Nanobody replacements at the surface of the toxin RelE

The target was RelE, an addiction module toxin from an unclassified member of Candidatus Rokubacteria.

Target sequence, possibly one domain of the protein: MSPWRVDEYRTAAGHSPIRGFIDDLDKDAQADALALIRLAEEYGNRLREPHSKALGGGLFELRRNQVRMFYIFEPGRIVRLLSGVVKKQDRIPPAVLEQARAYQREWEERRAPAKKK

Starting nanobody: EVQLVESGGGLVQPGGSLRLSCAASGFTIRYSIMYWVRQAPGKGLEWVSEILVYFGTTKYPDSVKGRFTISRDNAKNTLYLQMNSLRPEDTAVYYCAKLDFSGGRATLDYRGQGTLVTVSS

Predicted starting complex, target first:
């Protein structure tokens, strides 16, 4: 089957912004989100336009219709979903992208290797 | 082809419990939005549970919230409905359904024969 695994980011308090985003979508958009998850599991880092776009700094976005989901790669063939947005205009609002990068930083800092003794 | 086979219905007294199963084939439920719906005699179709299978996120109408629990087993490609504290008004034929998007709009695809649940003294 797929050699890649899709996981979700959770804040230190245990909330998942991406799960909250998907839960609040209408059914057409939920189907789009699930289709993107399937593609991420099947293709991983082989995804290209139009389904995935690199945003720089190790941040990527999955793209289908109006749904955008921001993600990063992790060792072990993992796609970690951070957050998402329904695109209403020609571009994603800067605040939405800034929030995704904040989640990326928080996660990567929390997942840093344990201190050496 | 997509197939949905419901089982687990029967006669139960008020306050009793039943667990329904839905064996799916022809697609993987893992990436699907799945439902249990019911049709009481002479009534229209009523949804009673929803699951976004990949994440396990569930929703229920107020009429069954707290009494019914939808779940799944992805390895068996099977959906479940645990029904507790059953009431006479829960009497219906129960169907599982797949949300279908192929026509450009979301529609419920319920193809099984259903399973009859009768709640009576």
């Amino acid at each position: 089957m797929s050699p890649w695994r899709v996981d979700e980011y959770r804040t230190a308090a245990g909330h998942s912004p991406i799960r909250g985003f998907i839960d609040d979508l209408d059914k057409d958009a939920q189907a789009d989100a699930l289709a993107l998850i399937r593609l991420a599991e099947e293709y991983g880092n082989r995804l290209r336009e139009p389904h995935s776009k690199a945003l720089g700094g190790g941040l990527f976005e999955l793209r289908r219709n109006q749904v955008r989901m921001f993600y990063i790669f992790e060792p072990g063939r993992i796609v970690r979903l951070l957050s998402g947005v329904v695109k209403k205009q020609d571009r994603i609002p800067p605040a939405v992208l800034e929030q995704a990068r904040a989640y990326q930083r928080e996660w990567e800092e929390r997942r840093a290797p344990a201190k050496k003794k | 082809e997509v197939q949905l086979v419901e089982s687990g219905g029967g006669l139960v007294q008020p306050g009793g419990s039943l667990r329904l199963s839905c064996a799916a084939s022809g697609f993987t439920i893992r990436y699907s939005i799945m439902y249990w719906v019911r049709q009481a005699p002479g009534k229209g179709l009523e949804w009673v549970s929803e699951i976004l299978v990949y994440f396990g996120t569930t929703k229920y109408p107020d009429s069954v919230k707290g009494r019914f629990t939808i779940s799944r087993d992805n390895a068996k490609n099977t959906l479940y409905l645990q029904m507790n504290s059953l009431r006479p008004e829960d009497t219906a034929v129960y169907y599982c359904a797949k949300l279908d998007f192929s026509g450009g709009r979301a529609t419920l695809d319920y193809r099984g024969q259903g399973t009859l649940v009768t709640v009576s003294s």

The site on RelE was mostly helical, with strands supplying V6, D7, E8 and L81. Its helices offered nonpolar I22, A31, L34 and I37 among polar or charged R19, D23, K27, D28, Q30, R38 and E41. Both chains are numbered sequentially, without an antibody scheme.

Every structure and change in binding described here was computed by a predictive model, not measured. Each step made one or more replacements in the best nanobody so far, called the parent.

Step 1. The first replacement was Y to R at position 54, in CDR2. The tyrosine lay against target I37 and E41 and hydrogen-bonded to E41 and the V6 backbone. The change rendered the nanobody far less potent in predicted binding. No reliable pose emerged, suggesting that a flexible cation could not stand in for the ring, even near a glutamate.

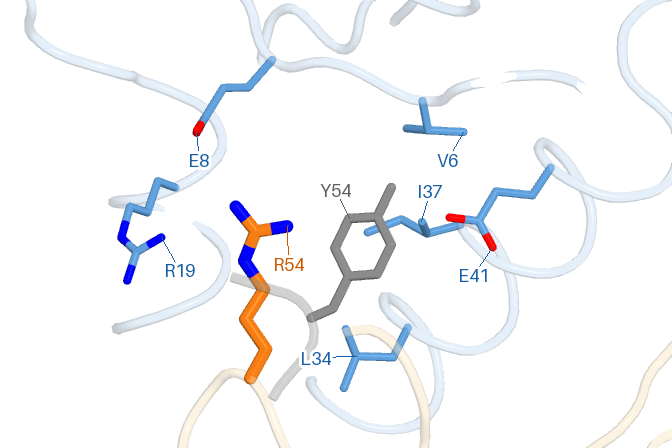
Y to R at position 54, with the old side chain gray, the new one orange and target residues, including V6, I37 and E41, blue. These views use one predicted model apiece and draw its polar contacts as dashes; the text counts only contacts that most of the models share.

Step 2. Y to H at position 54 put a smaller ring where tyrosine met target V6, I37 and E41. In models of the complex, the variant bound far less favorably than the parent. Its placement was uncertain; in this parent, histidine may have lacked the reach to maintain those contacts.

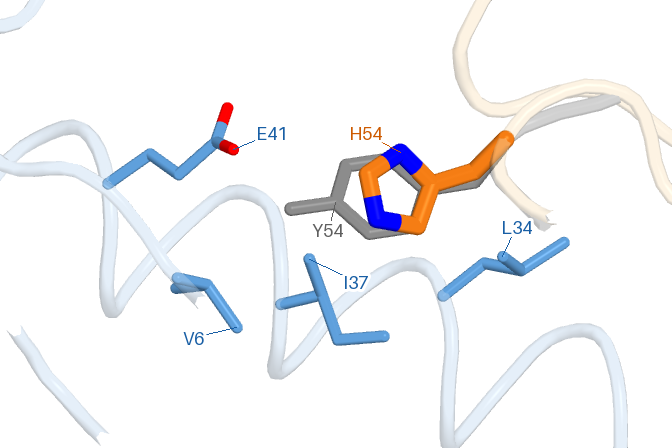
Y to H at position 54, overlaid on the parent's pose beside target V6, I37 and E41.

Step 3. This step tried I to Y at position 33, T to H at 57 and K to H at 59. I33 had touched target Q30 and L34, T57 had hydrogen-bonded to target D23, and K59 had sat near the like-charged target K27. Predicted binding dropped sharply. The complex could not be modelled reliably, and no single replacement could be blamed.

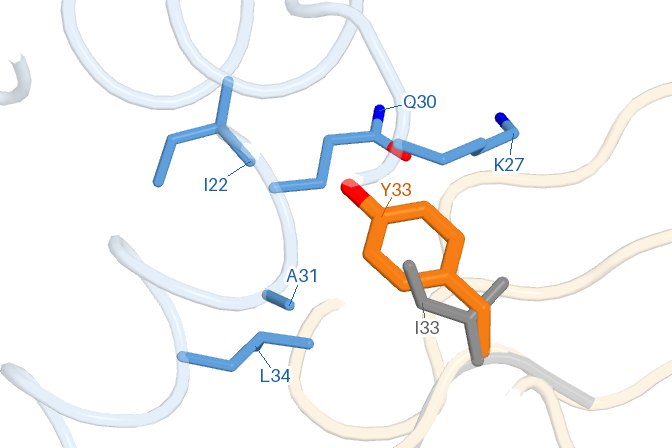
I to Y at position 33, overlaid on the parent's pose beside target Q30, A31 and L34.

Step 4. CDR2 received L to H at position 52, Y to N at 54 and F to D at 55. Between them, the old residues contacted target V6, R19, I22, L34, I37 and E41. The variant was predicted to perform far worse than the parent. It had no dependable pose, perhaps because the polar side chains together covered this partly nonpolar surface poorly.

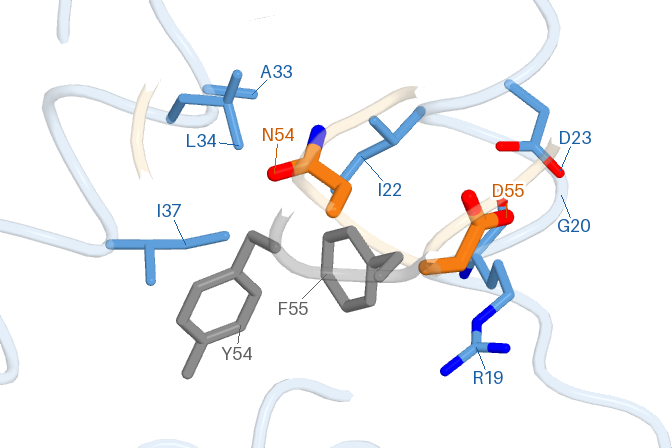
Y to N at position 54 and F to D at 55, overlaid on the parent's pose near target R19, I22 and I37.

Step 5. A to L at position 106 enlarged a CDR3 residue that only grazed target K27 and D28. Judged against the parent, the variant's predicted hold was looser. Its contacts were unresolved, but a larger hydrocarbon probably had little to offer those charged neighbors.

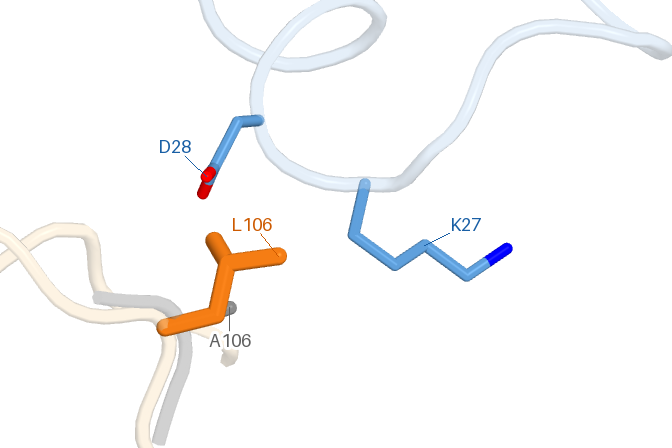
A to L at position 106, overlaid on the parent's pose beside target K27 and D28.

Step 6. F to R at position 55 replaced a residue that rested on target R19, I22 and I37, its backbone hydrogen-bonded to R19. This rendered the nanobody much less potent in predicted binding. No trustworthy pose resulted. A positive charge plausibly suited neither the target's isoleucines nor its arginine.

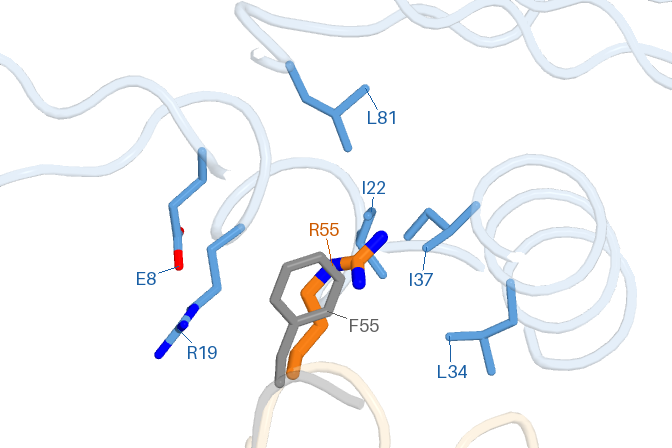
F to R at position 55, overlaid on the parent's pose beside target R19, I22 and I37.

Step 7. F to L at position 55 put an aliphatic side chain where the ring met target R19, I22 and I37. The modelled variant bound far less favorably than the parent. Its position was again uncertain, suggesting that nonpolar character was insufficient without the ring's size or flat shape.

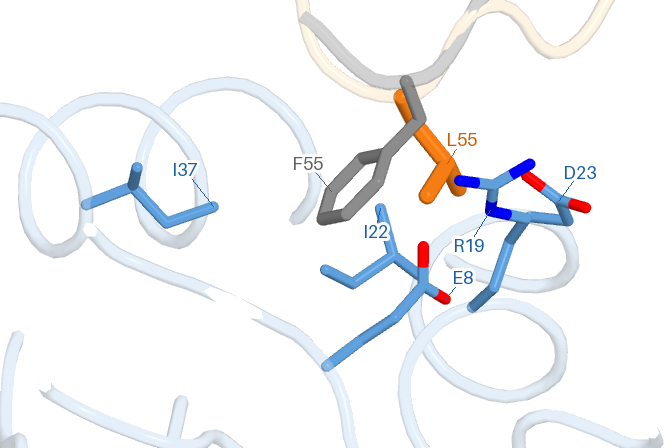
F to L at position 55, overlaid on the parent's pose beside target R19, I22 and I37.

Step 8. Next came A to N at position 106, where alanine scarcely reached target K27 and D28. Binding rose, according to the model, and the variant became the parent. N106 hydrogen-bonded to target D28, against which binder F101 now also packed. The amide probably helped by giving the carboxylate a well-placed donor.

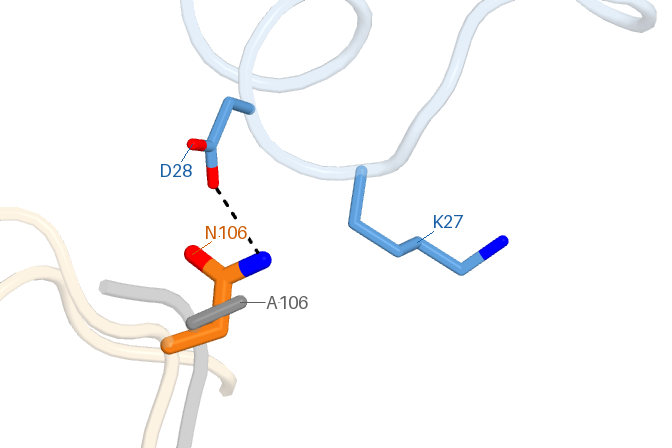
A to N at position 106, with target K27 and D28.

Step 9. F to T at position 101 exchanged the ring lying against target D28 for a small, branched side chain. The variant was predicted to perform better than the parent and was carried forward, with N106. T101 packed against target A31. Its methyl group may have suited alanine better than a bulky ring suited aspartate.

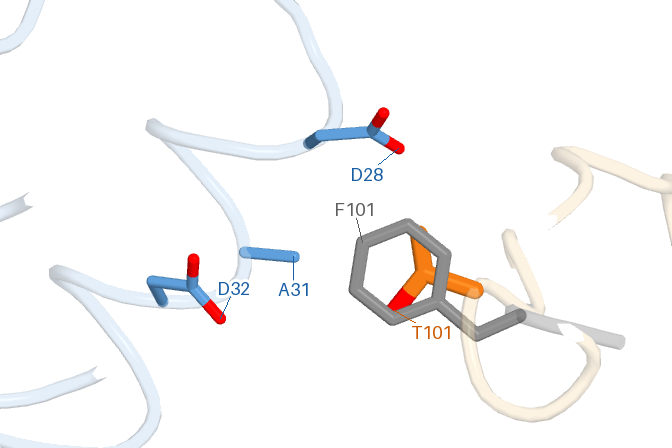
F to T at position 101, with target D28, A31 and D32.

Step 10. T to L at position 101 enlarged the residue touching target A31. The variant's computed hold was looser than the parent's, so threonine stayed. Leucine contacted both A31 and D28 of the target, while binder N106 lost its hydrogen bond to D28. Nonpolar bulk here probably interfered with the aspartate's polar contacts.

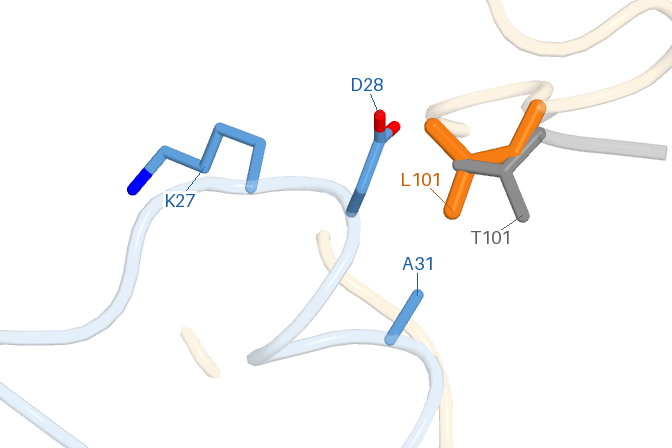
T to L at position 101, with target K27, D28 and A31.

Step 11. Y to S at position 31 accompanied Y to N at 54 and T to D at 101. Y31 had contacted target I37, R38 and E41; Y54, target V6, I37 and E41; and T101, target A31. The combination rendered the nanobody far less potent in predicted binding. No credible pose remained. Losing two rings or adding an acid near target D28 could have contributed.

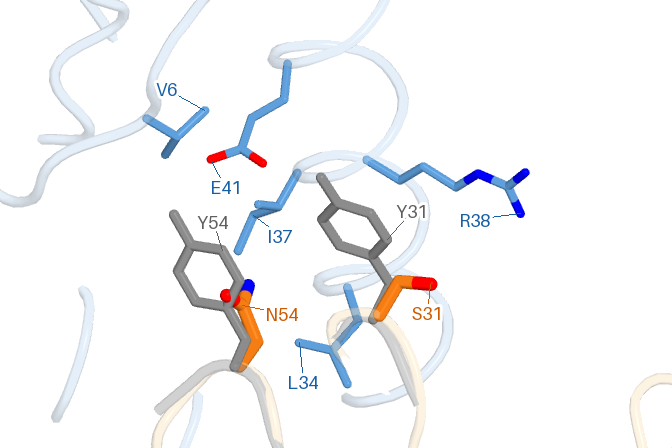
Y to S at position 31 and Y to N at 54, overlaid on the parent's pose near target I37, R38 and E41.

Step 12. Y to V at position 35 altered a CDR1 residue that merely brushed target K27. In the modelled complex, the variant bound far less favorably than the parent. Valine made no consistent target contact, and the hydrogen bond from binder N106 to target D28 disappeared. The tyrosine may therefore have acted indirectly, by supporting CDR3.

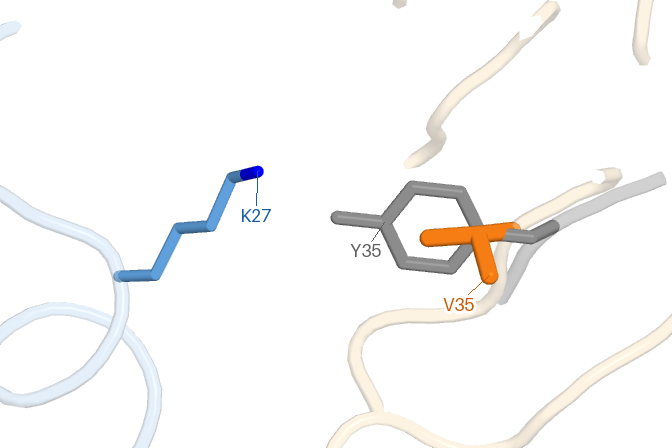
Y to V at position 35, with target K27.

Step 13. This step tried Y to Q at position 31, S to L at 32 and T to W at 57. Y31 had lain against target I37, R38 and E41, S32 had grazed target L34, and T57 had hydrogen-bonded to target D23. Predicted binding dropped steeply. Q31 hydrogen-bonded to target R38 and E41, L32 still only skimmed target L34, and W57 contacted target E8, I18, R19 and I22. The pose shifted, moving binder F55 from target R19 and I22 onto V6 and D7. The new contacts apparently did not repay those lost, though no replacement was isolated.

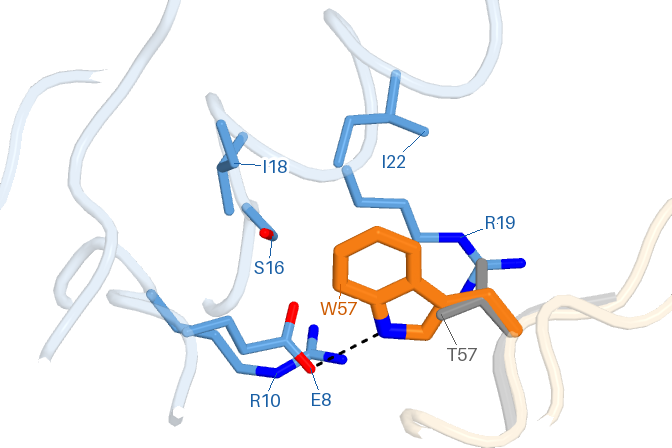
T to W at position 57, with the parent overlaid on the new pose near target E8, I18, R19 and I22.

Step 14. Y to W at position 31 came with Y to L at 35 and L to Q at 52. Y31 had engaged target I37, R38 and E41, Y35 had brushed target K27, and L52 had rested on target Q30. The variant was predicted to perform far worse than the parent. With no reliable pose, contacts could not explain the loss.

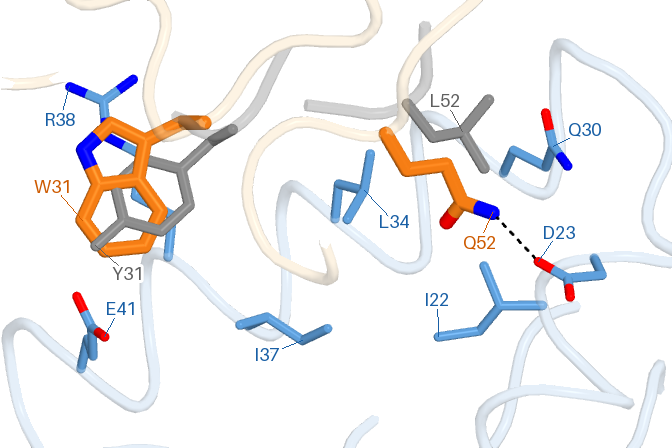
Y to W at position 31 and L to Q at 52, with target Q30, L34, R38 and E41.

Step 15. Y to H at position 54 was combined with T to S at 57 and G to P at 104. Y54 had contacted target V6, I37 and E41, T57 had touched target D23, and G104 had no regular partner. Judged against the parent, the predicted hold was firmer, and all three replacements were kept. H54 retained the hydrogen bond to the target's V6 backbone and the packing on I37, but not the bond to E41. S57 hydrogen-bonded to target D23. P104 made no lasting contact, although it may have stiffened CDR3. The contacts did not explain the gain, and this step alone could not apportion credit.

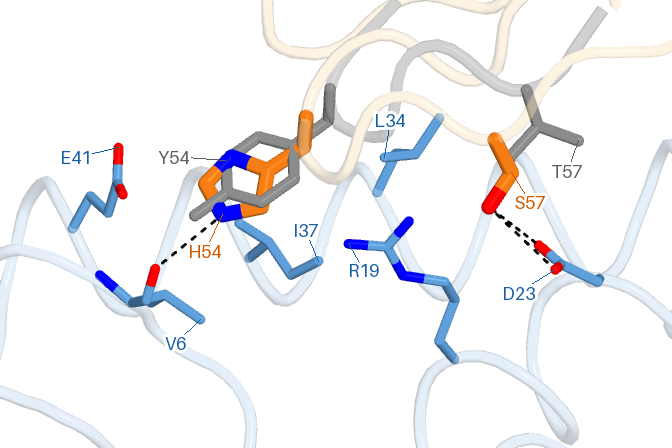
Y to H at position 54 and T to S at 57, with target V6, D23, I37 and E41.

Step 16. H to Y at position 54 restored the original residue where histidine met target V6 and I37. This rendered the nanobody less potent in predicted binding, so H54 stayed. Tyrosine kept histidine's contacts, added packing on target V6 and E41 and regained the E41 hydrogen bond, so extra contacts were no guarantee of improvement. The reversal from step 2 suggested that the preferred ring depended on one or more of the replacements at 57, 101, 104 and 106.

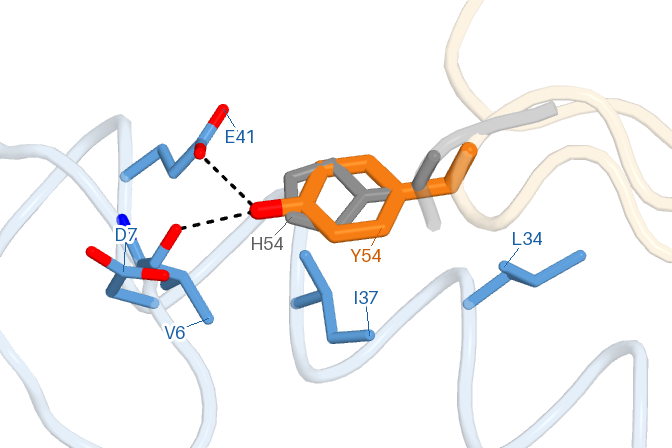
H to Y at position 54, with target V6, I37 and E41.

Step 17. Y to D at position 31 joined L to I at 52 and T to G at 101. Y31 had touched target I37, R38 and E41; L52, target Q30; and T101, target A31. The modelled variant bound far less favorably than the parent. It could not be placed reliably. Lost packing and repulsion between binder D31 and target E41 were possible causes that could not be separated.

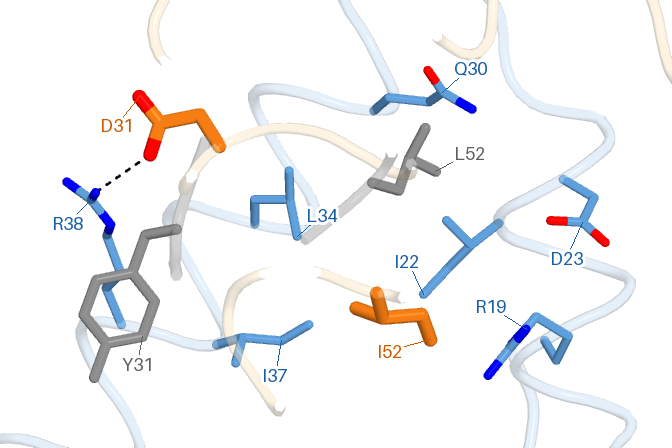
Y to D at position 31 and L to I at 52, with target Q30, L34, I37 and R38.

Step 18. N to Y at position 106 replaced the amide that hydrogen-bonded to target D28. Binding dropped greatly, according to the model. Tyrosine lay against target D28 and A31 and hydrogen-bonded to target D32 and R64. Binder I33 gained contact with target A31, but T101 lost it, and H54 lost its bond to the target's V6 backbone. The large ring probably disturbed the seating of the whole nanobody.

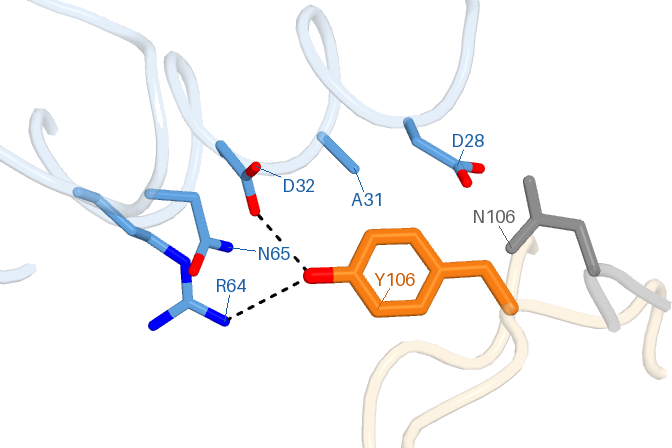
N to Y at position 106, with the parent overlaid on the new pose near target D28, A31, D32 and R64.

The best design came from step 15 and was predicted to bind far better than the start, with a confidently modelled interface. It carried Y to H at position 54, T to S at 57, F to T at 101, G to P at 104 and A to N at 106.

Final nanobody: EVQLVESGGGLVQPGGSLRLSCAASGFTIRYSIMYWVRQAPGKGLEWVSEILVHFGSTKYPDSVKGRFTISRDNAKNTLYLQMNSLRPEDTAVYYCAKLDTSGPRNTLDYRGQGTLVTVSS

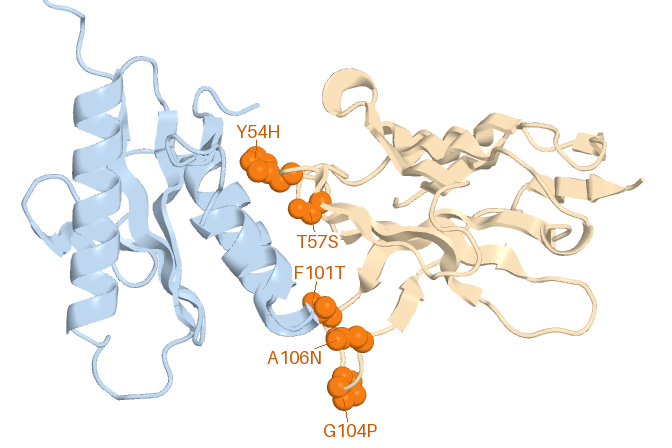
The final complex, with the target pale blue, the nanobody pale orange and side chains that differ from the start as orange spheres.

Against RelE, the predictions favored rings at binder positions 31, 54 and 55. F55 finally packed against target D7, E8, I22 and L81, and neither leucine nor arginine had substituted for it. Position 54 called for a ring able to hydrogen-bond to the target's V6 backbone: tyrosine initially, histidine in the final setting. Y31 covered target I37, R38 and E41, though it was never replaced alone.

Around these rings, the predictions favored compact polar residues: N106 facing target D28, T101 against target A31, and a small hydroxyl side chain at 57, never varied alone, facing target D23. Salt bridges from binder R30 to target E41 and from binder E50 to target K27 persisted but were untested. The predictions disfavored bulk at 101 or 106, arginine at 54 or 55, and removal of binder Y35, however slight its direct contact.